Variants of a minibinder against LYR motif-containing protein 2

The target was LYR motif-containing protein 2 from Noctuoidea: MSTKLPKKTLHLKQFLLRQEVLKLYRDIFRTLRHVKDEANKAEMADWARIDFKNNMHETDEATIKNMLHYGKKSLKDLQQLTGYTKKS

The starting minibinder was: GPDEEKIEEIEEAIIAIAFKLGMLAMVIHVLESQIAKYKRMLKSKKTSKKERKEAKKQIKIKKKRLKANKAEFAENSIKLAEKKAELAAQ

Structure prediction before any mutation:
Amino acid sequence: MSTKLPKKTLHLKQFLLRQEVLKLYRDIFRTLRHVKDEANKAEMADWARIDFKNNMHETDEATIKNMLHYGKKSLKDLQQLTGYTKKS
Amino acid sequence: GPDEEKIEEIEEAIIAIAFKLGMLAMVIHVLESQIAKYKRMLKSKKTSKKERKEAKKQIKIKKKRLKANKAEFAENSIKLAEKKAELAAQ
């Protein structure tokens, strides 16, 4: 269980996690389009943009997984409140 | 009616503030994890002199950002509580 992965394999894992981060932010921005109040929408989009900029270069697996956990929870709540993908 | 429109407006404001708090929590968590990583590097005998210098630099930068983001989180937590109280008064 303590066998180290080759560096090439670790690079691939980081690449796949980065793709999950990109998808998360893409989904957040798509969902934000359904916020009714234009001032709120603009403010929320600004915060998402700043957050993406701060997090886009993160490579630590544990940090990324925890970031995805909190971000996916926020996305789910946003989707429910805007009615974009989870209207039930 | 007018009461329903007011309630909906307050609820939309709550959504925006809660989302902002979620985004701030993500940044704060990332910064804390990065600082912890650099602090462990400073405690390790395996860490080179160049790496120690960079770790100290990064900790300083990230603590400044962390302080700013925690302040914004606290400010918005107060705003959320105020908006929730406004909703409850409807």

All structures and binding outcomes here were predicted by computer, not measured.

Evaluating A13→G in the binder suggested about the same binding as the starting design, which served as the first reference. A13, on the binder's first helix, had no consistent contact with the target, and the glycine only grazed target N40. Next door, binder E12 gained hydrogen bonds to the backbone of target K36 and D37, but also came close to the negative charge of D37. Those effects may have offset each other. The mutation was not kept.

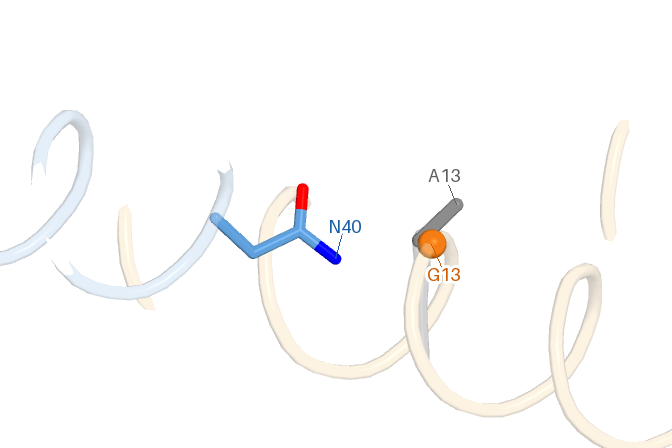
Binder A13→G beside target N40, with the old side chain in gray, the new residue in orange and the target in blue. These views use one predicted model apiece and draw its polar contacts as dashes; the text counts only contacts that most of the models share.

Within the binder, the K20→L/M26→I/V27→Y change greatly decreased predicted affinity. All three sites lay on the first helix, where K20 had rested against target W47, M26 had packed against target M67 and G71, and V27 had brushed target D51 and N55. The variant could not be placed reliably on the target, so there were no new contacts to read. A branched isoleucine or a bulky tyrosine might have fitted poorly, but no single mutation could be blamed, and all were dropped.

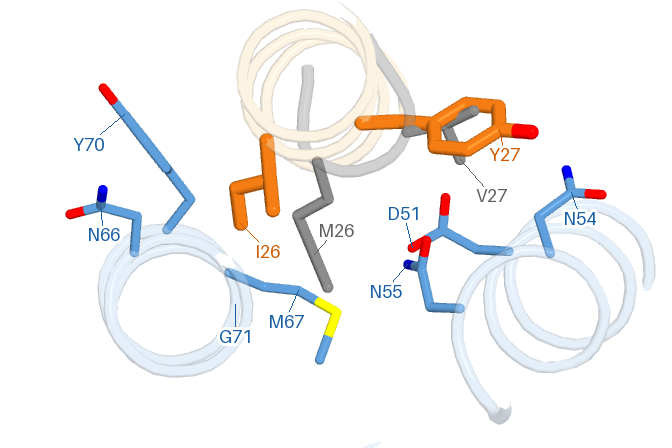
Binder M26→I/V27→Y, laid onto the earlier design's pose, with target D51, N54, N55, N66, M67, Y70 and G71.

As for E12→D, it left predicted affinity essentially as it was. Binder E12 had made glancing contact with target K36, D37 and N40, and the aspartate, with the same charge but one methylene fewer, still skimmed K36 and N40. Little seemed to depend on the reach of this acid, and the reference stood.

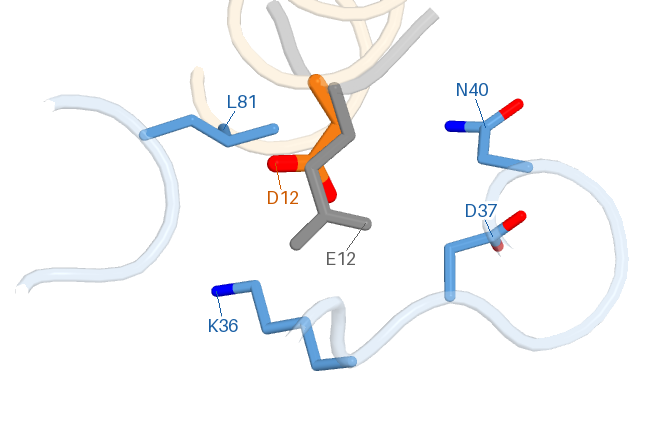
Binder E12→D with target K36, D37, N40 and L81.

When E12→Q was modeled, the stability of the complex hardly changed. Glutamine kept the length of the side chain while removing its charge, and the residue made a backbone hydrogen bond with target N40. Farther along the helix, binder M26 lost its contact with target G71. The charge at position 12 appeared dispensable too, and the glutamine was not adopted.

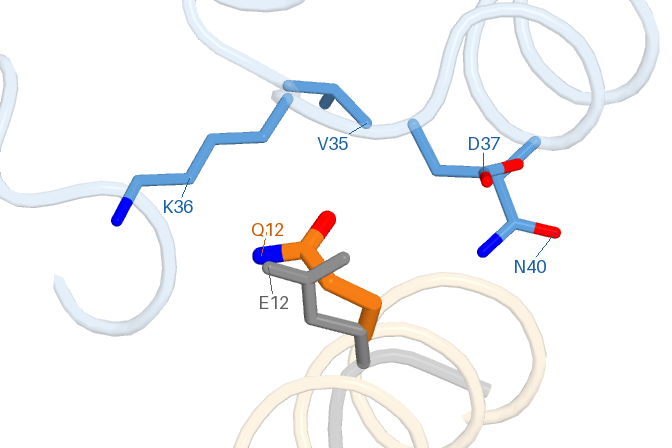
Binder E12→Q with target V35, K36, D37 and N40.

Should G22→F be made, the prediction ran, recognition of the target would continue much as before. Binder G22 had only just reached target S74, whereas the phenylalanine lay against target I28, G71 and S74. Binder I15 also gained contact with target T82, and binder E12 a hydrogen bond to the backbone of target K36. However, binder A16 came away from target M44, and binder F19 from target A48. The ring seemed to be accommodated at the expense of existing packing, and the reference kept its glycine.

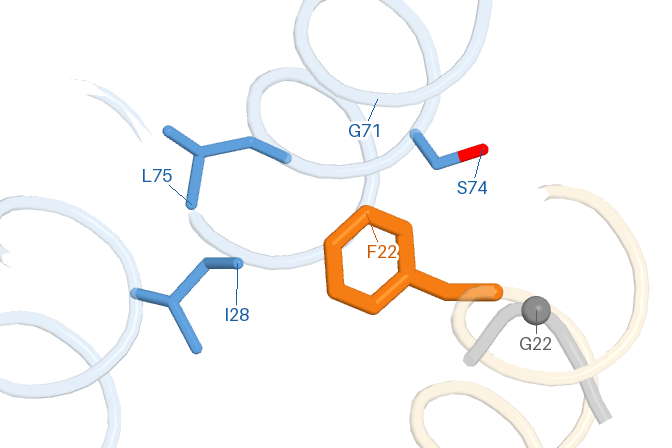
Binder G22→F with target I28, G71, S74 and L75.

Modeling E8→Y/I15→A/L24→F suggested much poorer binding. In the reference, binder E8 had formed a salt bridge with target K36, binder I15 had leaned on target L81, and binder L24 had no regular partner on the target. No trustworthy arrangement of the complex emerged. The mutations removed both a charge and a hydrophobic side chain from the interface, and this variant alone could not separate their effects or exclude a cost from F24. It was set aside.

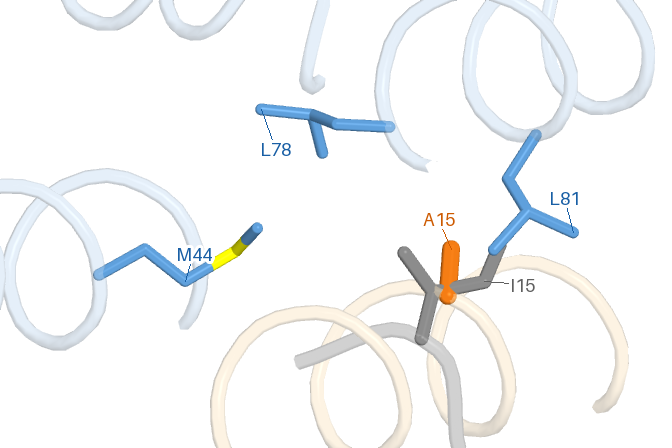
Binder I15→A with target M44, L78 and L81.

The binder's A13→T change did not appreciably alter its computed affinity. The threonine lightly touched target N40, and the salt bridge between binder E8 and target K36 disappeared. With glycine and threonine both tolerated, position 13 looked peripheral, and the lost salt bridge apparently mattered little. Alanine was retained.

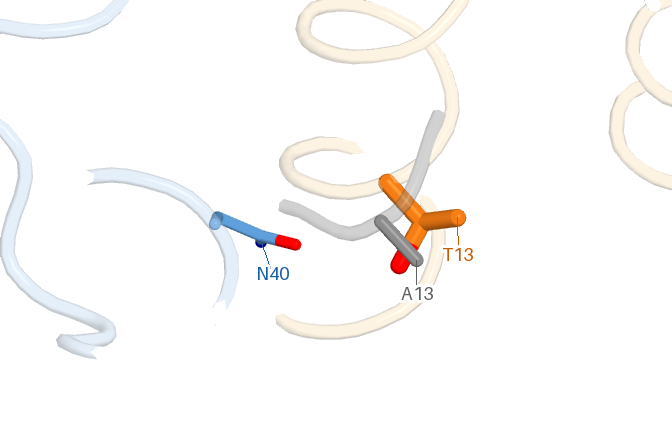
Binder A13→T beside target N40.

In the case of E12→N/M26→N/V30→Q, predicted affinity weakened. Binder M26 and V30 had together covered target T63, M67 and G71, while binder E12 had only skirted the target. The variant's placement was too uncertain to assign contacts. Since position 12 had tolerated other mutations, the likelier cause was putting two amides where nonpolar side chains had met target M67, although neither was tested alone. The starting design remained the reference.

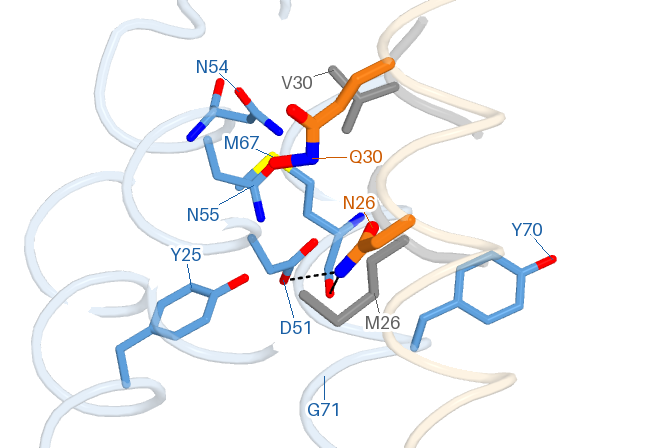
Binder M26→N/V30→Q with target Y25, D51, N54, N55, M67, Y70 and G71.

When A25→E was modeled, the complex was stabilized. Binder A25 had made no lasting contact with the target, but the longer glutamate lay against target Y70 and formed a salt bridge with target K73. It probably suited this spot because its methylenes could cover the aromatic ring while its carboxylate reached the lysine. The gain came despite loss of the salt bridge from binder E8 to target K36, and this variant became the reference.

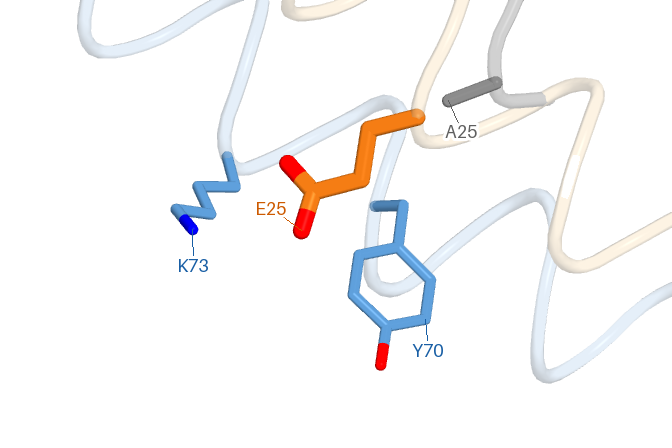
Binder A25→E with target Y70 and K73.

Were K20→R added, recognition of the target was expected to improve greatly. The binder's lysine had packed against target W47, and the arginine did the same, so the contacts did not explain the size of the gain. A flat guanidinium group can stack well on a tryptophan ring, which offered a plausible but unconfirmed reason. R20 was carried forward with E25 in the new reference.

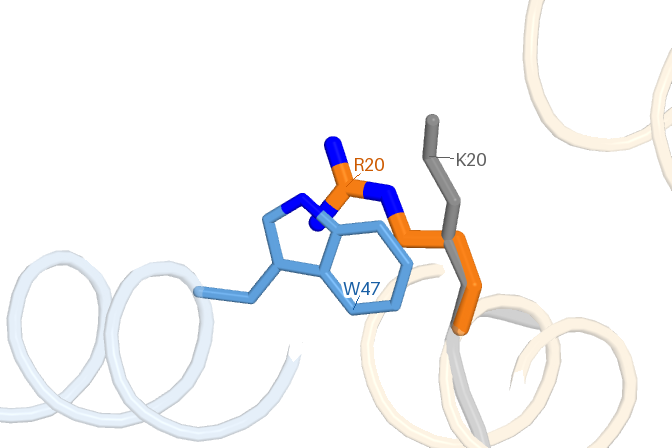
Binder K20→R beside target W47.

Assessing M23→L suggested practically unchanged binding in the model. Binder M23 had sat loosely among target Y25, A48, D51 and S74, and the leucine settled against target W47 and D51. Binder I15 picked up target M44, while binder M26 lost target G71. The packing seemed to have been redistributed with no net benefit, and the reference stayed as it was.

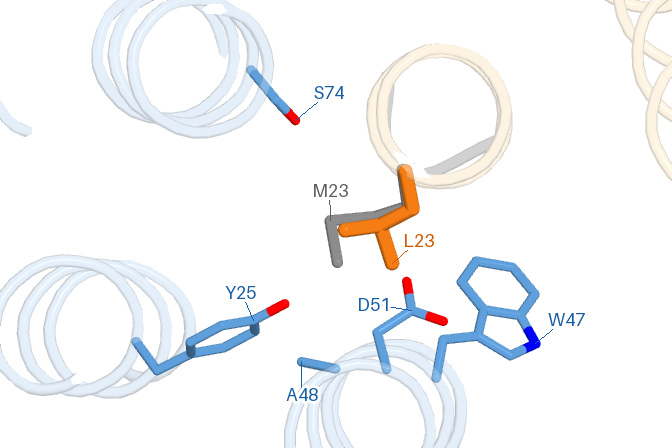
Binder M23→L with target Y25, W47, A48, D51 and S74.

Within the binder, H29→F sharply decreased predicted affinity. The histidine had lain against target Y70, and the phenylalanine kept that contact and added target N66. Around it, however, binder E25 lost its salt bridge to target K73, binder M26 its contact with target G71, and binder S33 its hydrogen bond to target T63. The larger ring, lacking histidine's hydrogen-bonding nitrogens, may have shifted how this stretch of helix sat on the target. Histidine was kept.

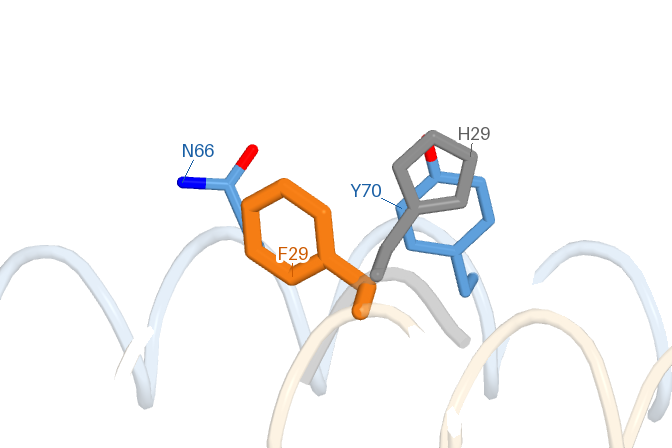
Binder H29→F with target N66 and Y70.

As for I15→A on its own, it severely weakened computed affinity. The alanine still touched target L81, as the isoleucine had, and binder E12 moved near the like charge of target D37. The persistence of the L81 contact probably concealed a loss of buried hydrophobic surface, since a methyl group fills far less space than isoleucine. This also made I15→A a likely contributor to the earlier result with E8→Y/I15→A/L24→F. Isoleucine stayed.

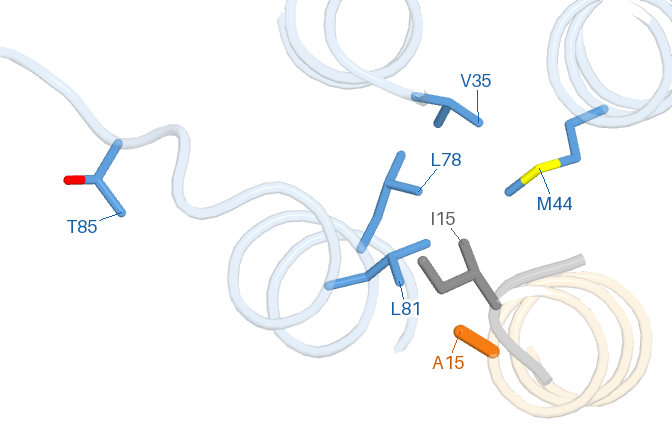
Binder I15→A with target V35, M44, L78, L81 and T85.

When M26→Q was modeled, the complex was about as stable as the reference. Binder M26 had contacted target M67, Y70 and G71. The glutamine held on to M67 and Y70, gave up G71 and formed a hydrogen bond with target D51. A polar side chain was therefore tolerated here, perhaps because it was long enough to preserve most of the packing and found a partner for its amide. The mutation was not taken forward.

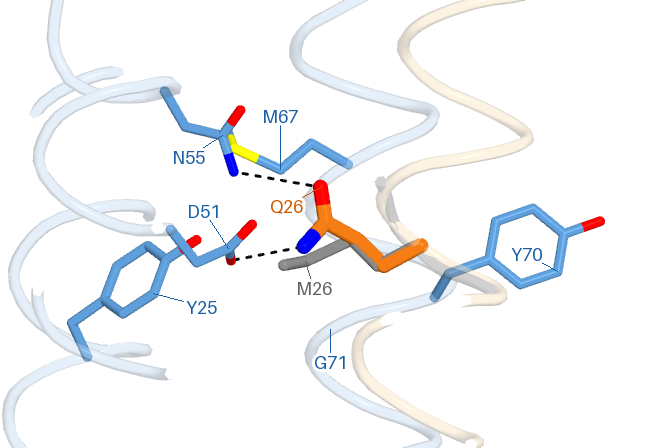
Binder M26→Q with target Y25, D51, N55, M67, Y70 and G71.

Should E12→G/M23→L/E32→L be made, recognition of the target was predicted to improve. In the reference, binder E12 had pressed against target K36 and D37 and hydrogen-bonded to the backbone of D37, whereas the glycine merely grazed target N40. Binder L23 exchanged the methionine's loose contacts for packing against target W47 and A48, and binder position 32 had no persistent target contact before or after. In addition, binder A16 reached target W47, and binder R20 formed a salt bridge with target D51. A closer fit around W47 and removal of an acid near D37 could both have helped. M23→L alone had been neutral, however, and the other two were never isolated, so the credit belonged to the set. All three entered the reference.

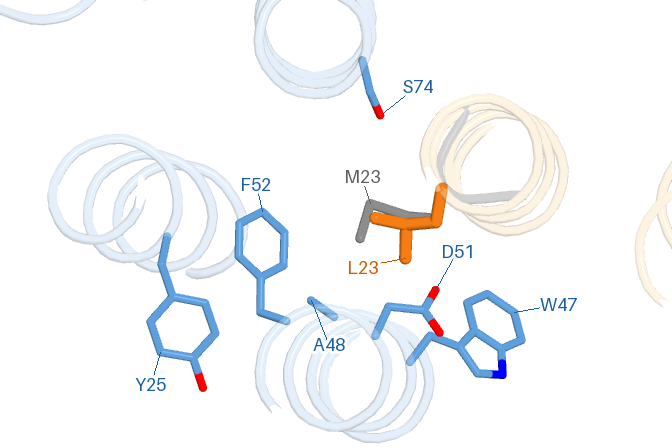
Binder M23→L with target Y25, W47, A48, D51, F52 and S74.

The calculation for K37→R suggested roughly unchanged binding. Binder K37 had formed a salt bridge with target E58 and rested against target D60, both in a loop. The arginine stayed against D60 and moved the salt bridge there. One acidic partner had apparently been traded for an equivalent one, and the lysine was retained.

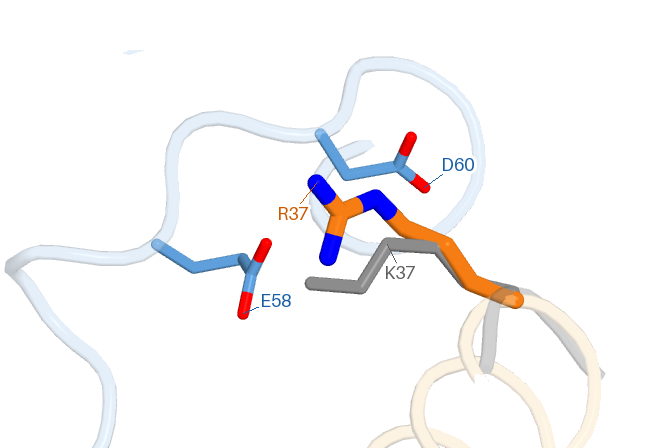
Binder K37→R with target E58 and D60.

The best design overall carried E12→G/K20→R/M23→L/A25→E/E32→L, had a confidently modeled interface and was predicted to bind far better than the start: GPDEEKIEEIEGAIIAIAFRLGLLEMVIHVLLSQIAKYKRMLKSKKTSKKERKEAKKQIKIKKKRLKANKAEFAENSIKLAEKKAELAAQ

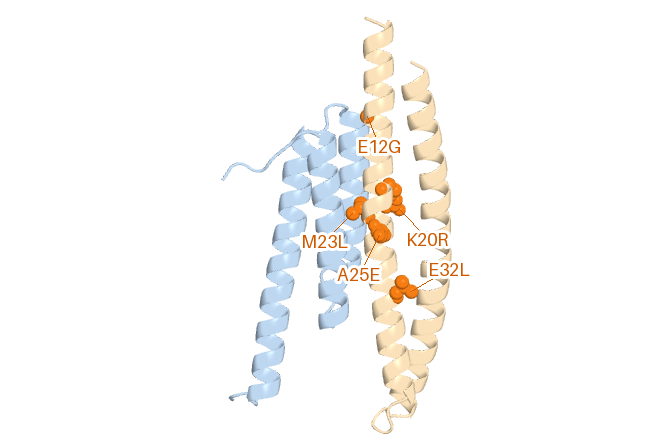
The whole final complex, with the target in pale blue, the binder in pale orange and the side chains that differ from the start as orange spheres.

Taken together, the predictions favored a binder that presented one long helix with a hydrophobic center and well-placed polar groups alongside it. Binder position 15 called for a substantial nonpolar side chain against target L81. Binder A16, F19 and L23 covered the adjoining surface of target I28, M44, W47, A48 and L78, although A16 and F19 were never varied. Binder M26 and V30 continued the packing over target M67, with glutamine an acceptable substitute at 26.

The clearest preferences among charged and polar binder residues were arginine at 20, against target W47 and within reach of target D51, glutamate at 25, spanning target Y70 and K73, and histidine at 29, which both contacted and hydrogen-bonded to target Y70 in the final model. Beyond them, binder S33 and Q34 made hydrogen bonds to target T63 and E58, respectively, and either lysine or arginine at binder position 37 suited the target's acidic loop. Binder positions 12 and 13 were permissive.

The predictions disfavored trimming binder I15 to alanine, replacing H29 with phenylalanine, and the combinations that altered M26 together with K20 and V27 or with E12 and V30. Extra contact alone was a poor guide: phenylalanine at binder position 22 or 29 touched more of the target, but neighboring interactions were lost each time, and neither improved predicted binding.